# Shaping a nanobody against an archaeal acyl-CoA thioesterase

The most distinctive residue at this site is the target's N-terminal methionine, which offers both a flexible, greasy side chain and a backbone open to hydrogen bonds. The target is an archaeal acyl-CoA thioesterase, and the binder is a 121-residue nanobody. Nothing here has been tested at the bench: structures and binding outcomes are all computed.

Target sequence: MFSSTTEQRVYYADTDHGGVAYYASYLRRFEVGRTELLRELGIEQGELDREGILLPVVEVKCEYKSPALYNDIILIETSIMKIGNKSITFSYGILRKEGRKLLAQGHTVNVFAKGTSSTEIPPDIRKKLEKS

Starting nanobody: QVQLQESGGGLVQAGGSLRLSCTYSGQTLDVSHVGWFRQAPGKERETVATIMISIGLTQYADAVKGRFTISRDNAKDTVYLEMNSLKPEDTAVYYCASRGIDSSRNTYDNWGQGTQVTVSS

Numbering is sequential along each chain, with no antibody scheme applied. At the start, binder M52, L57 and Q59 in CDR2 surround target M1, while binder S54 hydrogen-bonds to target E77. The CDR1 backbone holds target R100, and CDR3 reaches target M1, S3, E40 and R100. Every mutation is on the binder, and each candidate is built from the best design so far, called the reference.

## I53L + L57I + I101L

The prediction for I53L + L57I + I101L is impaired binding. In the reference, binder I53 has no stable partner, L57 rests against target M1 and M81, and binder I101 leans on target R100. The candidate cannot be placed reliably, so contacts do not explain the loss. All three mutations keep size and hydrophobicity, which hints that branching matters somewhere among them.

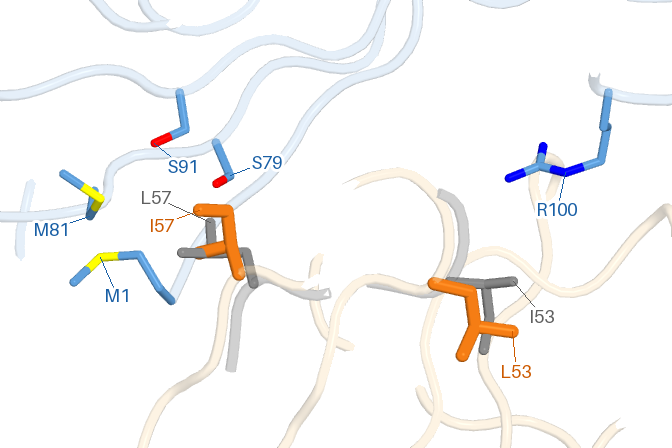
L57I and I53L near target M1, M81 and R100, with old side chains gray, new ones orange and target residues blue. Each close-up shows one of several predicted models, with close polar atoms joined by dashes; the description keeps to bonds found in a majority of the models.

## L29M

When it comes to L29M, predicted binding gets worse. Binder L29 in CDR1 lies against target G99 and hydrogen-bonds through its backbone to target R100. The methionine version has no trustworthy pose. Since it has the same backbone groups, the loss plausibly reflects leucine's branched shape or lower flexibility.

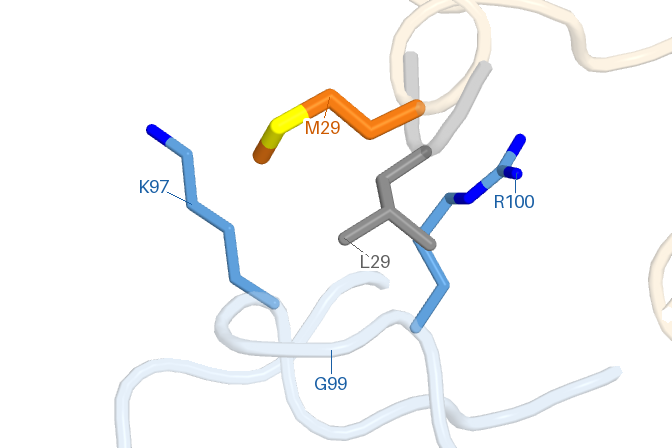
L29M beside target K97, G99 and R100.

## T50V + L57F + R99Y

For T50V + L57F + R99Y, the computed call is weaker binding than the reference. Binder T50 only grazes target M1, binder L57 covers target M1 and M81, and binder R99 hydrogen-bonds to target S3 and the M1 backbone. Two new aromatic rings might crowd this corner, but without a dependable pose that is a guess.

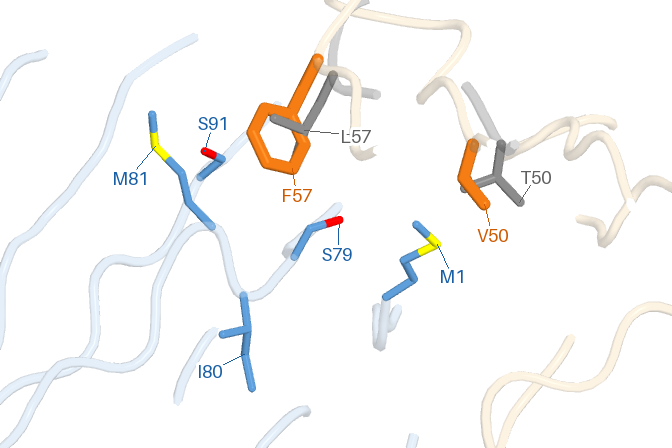
L57F and T50V with target M1, I80 and M81.

## S104K

S104K gives a better predicted binder and becomes the reference. Neither serine nor lysine holds a steady target contact at this CDR3 position, so direct contacts do not explain the gain. Elsewhere, binder H33 now settles against target M1, suggesting an indirect effect on how the loops sit.

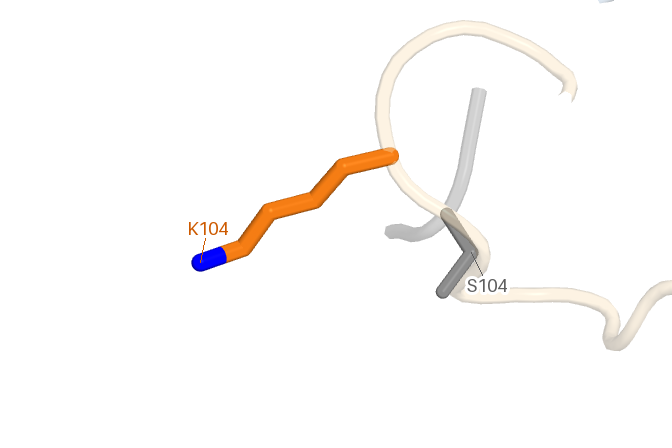
S104K, with no target residue near enough to draw.

## M52I + I55T + R105G

Between the reference and M52I + I55T + R105G, the better modelled binder is the candidate, so all three mutations carry forward. Binder I52 keeps target M1 but gives up methionine's contact with target E77. The smaller, polar T55 keeps target Q105 and lets go of target L102.

Binder R105, which initially pairs with target E40, has no stable partner in this reference. Glycine there forms a backbone-to-backbone hydrogen bond with target S3, perhaps because its flexibility lets the loop approach. Binder H33 leaves target M1, but binder Q59 bonds to the target M81 backbone, and target R100 gains packing from binder L29 and a salt bridge from binder D30. No single mutation can take the credit.

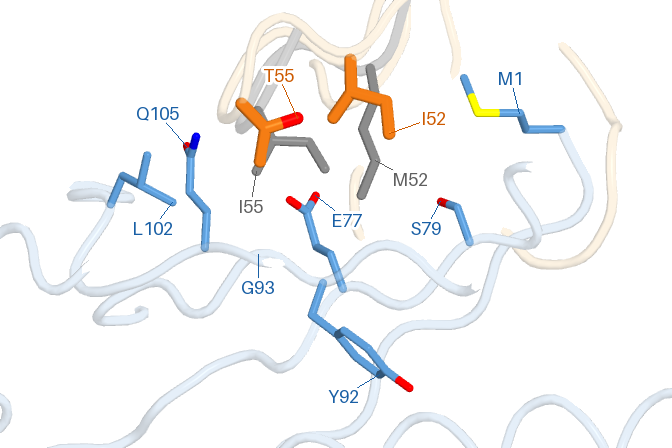
I55T and M52I among target M1, E77, L102 and Q105.

## D30T

In silico, the affinity of D30T falls far below the reference. Neutral threonine cannot replace aspartate's salt bridge to target R100 and finds no other lasting contact. Over in CDR3, binder N106 also loses its bonds to the backbone of target M1 and S132. Because this mutation stands alone, it is good evidence that the charge pair helps anchor the wider interface.

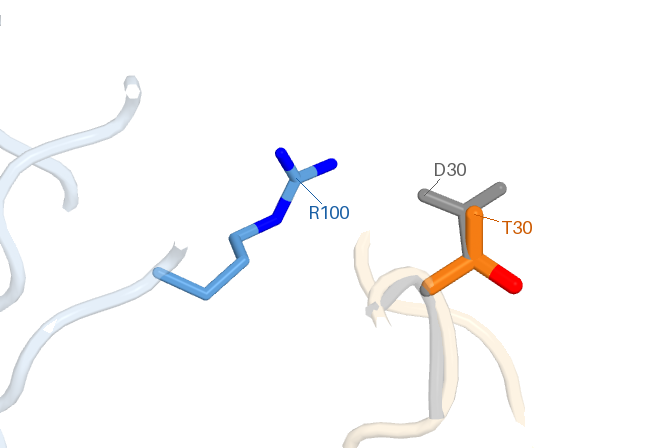
D30T next to target R100.

## I52V + S54A + G105S

The model returns greatly impaired binding for I52V + S54A + G105S. Valine still touches target M1 and alanine still touches target L95, but alanine has no hydroxyl to offer target E77. Binder S105 loses glycine's backbone bond to target S3.

Binder Q59 shifts its backbone partner from target M81 to I80, and binder T55 leaves target Q105. Binder N106 trades its bond to target M1 for packing on target F2. Lost hydrogen bonds are a likely cause, though the mutations cannot be separated.

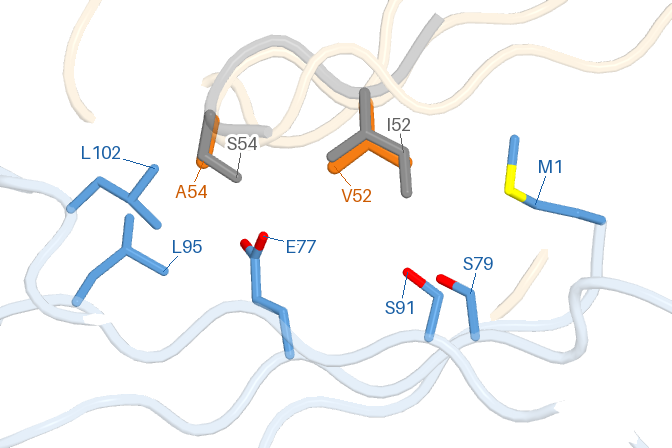
S54A and I52V with target M1, E77 and L95.

## L29A + D30S + R99Q

With L29A + D30S + R99Q, expected binding gets much worse. Binder A29 keeps the backbone bond to target R100 but no longer packs against it, and S30 drops the salt bridge. Binder Q99 merely brushes target S3, where arginine bonds to the target M1 backbone. Binder I101 also loses target T5 and L75, and binder N106 its bond to target M1, so both CDR1 and CDR3 appear to loosen.

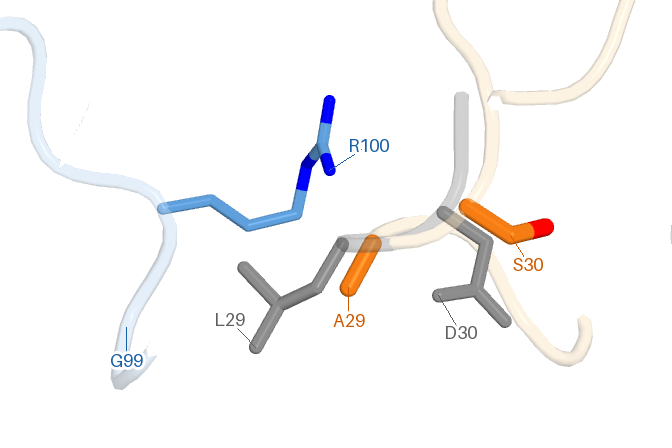
L29A and D30S beside target G99 and R100.

## L57F + R99Y + N106Q

The computed verdict on L57F + R99Y + N106Q is binding far weaker than the reference. All three original residues touch target M1, and binder N106 hydrogen-bonds to the backbone of target M1, F2 and S132. Changing their shapes together may disrupt the fit around the target's N-terminus, but the candidate's placement is too uncertain to tell.

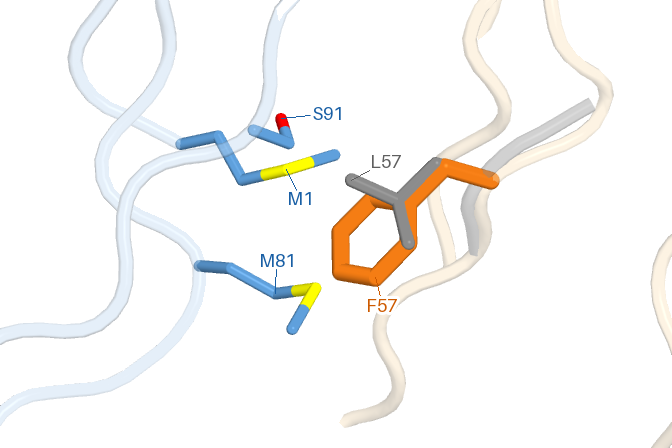
L57F, with the candidate laid onto the reference pose, near target M1, M81 and S91.

## L29F + T55I + R99K

L29F + T55I + R99K makes a much worse predicted binder. Phenylalanine only skims target R100, losing leucine's packing and backbone bond. Binder I55 regains target L102, while binder K99 bonds to target S3 in place of the M1 backbone. Binder N106 loses target S132. The restored hydrophobic contact apparently cannot offset the other changes.

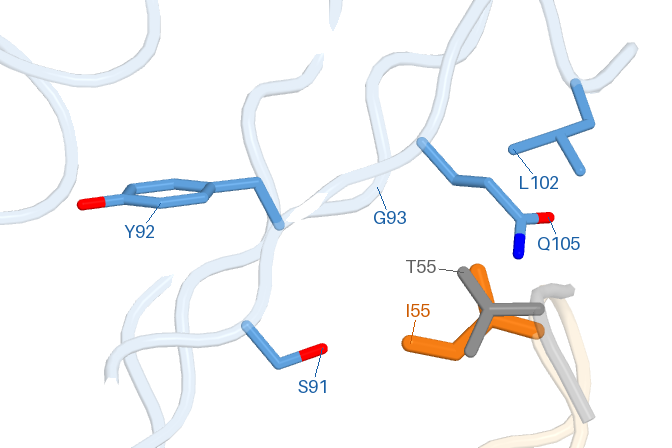
T55I against target Y92, L102 and Q105.

## S32D + S54A + T55N

Of the reference and S32D + S54A + T55N, the reference is by far the better modelled binder. Binder S32 hardly touches target E77, and aspartate puts a negative charge beside that glutamate just as S54A removes a hydrogen bond to it. Binder N55 makes only glancing contacts around target Q105.

Binder H33 picks up a bond to target E77, but binder Q59 loses target M81, and binder N106 loses target F2 and S132. Charge repulsion probably contributes to the decline.

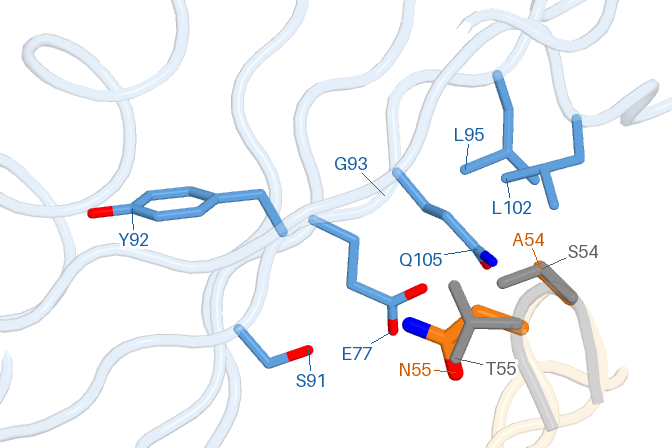
T55N and S54A near target E77, L95 and Q105.

## L29F + I101R + N106I

Computed affinity for L29F + I101R + N106I declines steeply from the reference. Binder F29 again scarcely engages target R100. Binder R101 keeps the backbone bond to target T5 and gains a salt bridge to target E77, but it leaves target L75 and sits close to the like charge of target R100. Binder I106 rests on target M1 and S132 without asparagine's hydrogen bonds. A new salt bridge seems too little to pay for all this.

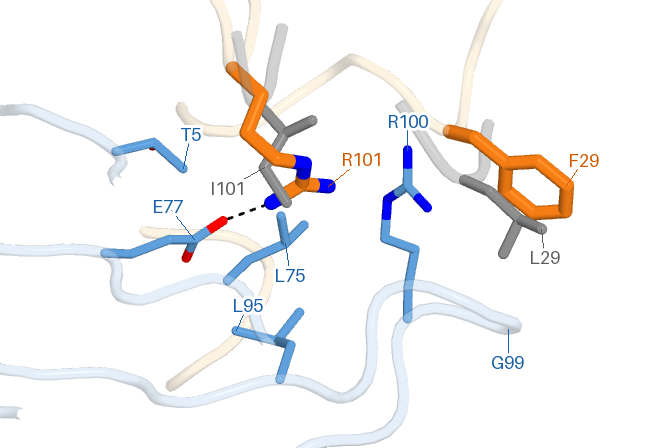
I101R and L29F with target T5, L75, E77 and R100.

## T50F + T55N + R99H

The prediction for T50F + T55N + R99H is severely impaired binding. A bulky ring replaces binder T50 at the edge of target M1, and asparagine replaces the threonine lying on target Q105. Histidine has less reach than the arginine that bonds to the target M1 backbone. No reliable pose emerges, so the cause stays open.

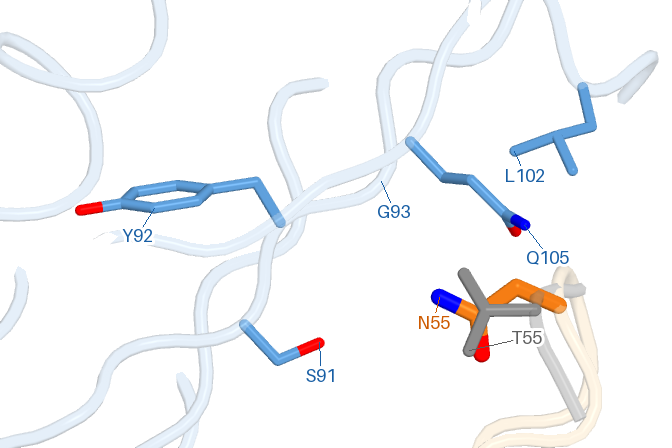
T55N among target S91, L102 and Q105.

## L29R + D30I + K104R

As for L29R + D30I + K104R, modelled binding gets far worse. In this reference, binder K104 packs and forms a salt bridge with target E40, and arginine preserves both. The likelier trouble is CDR1, where binder R29 and I30 keep only faint contact with target R100. Binder T55 also leaves target Q105, and binder N106 loses its bond to target M1.

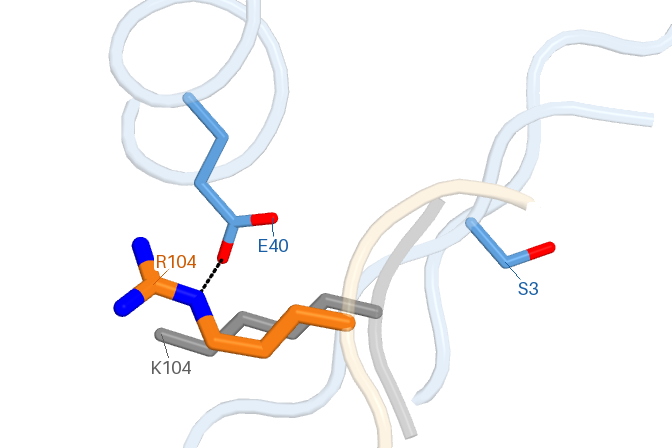
K104R beside target S3 and E40.

## L57V + D102Y + D109E

For L57V + D102Y + D109E, the predicted call is improved binding, and the candidate becomes the reference. Binder D102 has no stable partner, whereas tyrosine hydrogen-bonds to target E7 and lies against target E7 and L75. A ring with a hydroxyl suits such a mixed acidic and greasy patch, making it the likeliest contributor, although it is never tested alone.

Binder V57 keeps target M1 but releases M81, and neither acid at binder position 109 holds the target. The gain comes despite binder N106 losing its bonds to target F2 and S132.

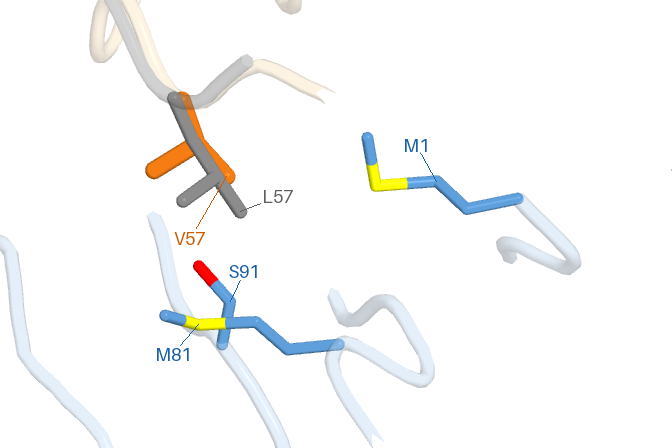
L57V near target M1, M81 and S91.

## The best design and what the target wants

The overall best carries M52I + I55T + L57V + D102Y + S104K + R105G + D109E. It is predicted to bind far better than the start, with moderate confidence in the modelled interface.

Final nanobody: QVQLQESGGGLVQAGGSLRLSCTYSGQTLDVSHVGWFRQAPGKERETVATIIISTGVTQYADAVKGRFTISRDNAKDTVYLEMNSLKPEDTAVYYCASRGIYSKGNTYENWGQGTQVTVSS

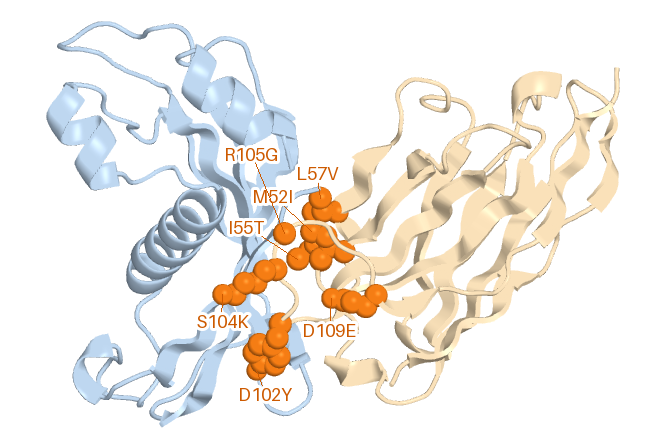
The whole final complex, with the target pale blue, the binder pale orange and side chains that differ from the start as orange spheres.

The predictions favor leucine at binder position 29 and aspartate at 30 to hold target R100, and single mutations support both choices. Around target M1, they favor aliphatic side chains at binder 52 and 57, with the amides of binder Q59 and N106 bonding to target backbone. Small hydroxyl residues suit binder 54 and 55, facing target E77 and Q105 respectively.

In CDR3, the favored pattern is hydrophobic I101 by target L75, tyrosine at 102 by target E7, lysine at 104 near target E40, and glycine at 105 against the target S3 backbone. Apart from K104, these CDR2 and CDR3 preferences rest on grouped mutations and are less certain.

The predictions argue against removing the acid that pairs with target R100, placing like charges near target E77 or R100, and putting aromatic rings around target M1. Every candidate replacing binder R99 also fares worse, though that change is never isolated, so keeping the arginine is the cautious choice.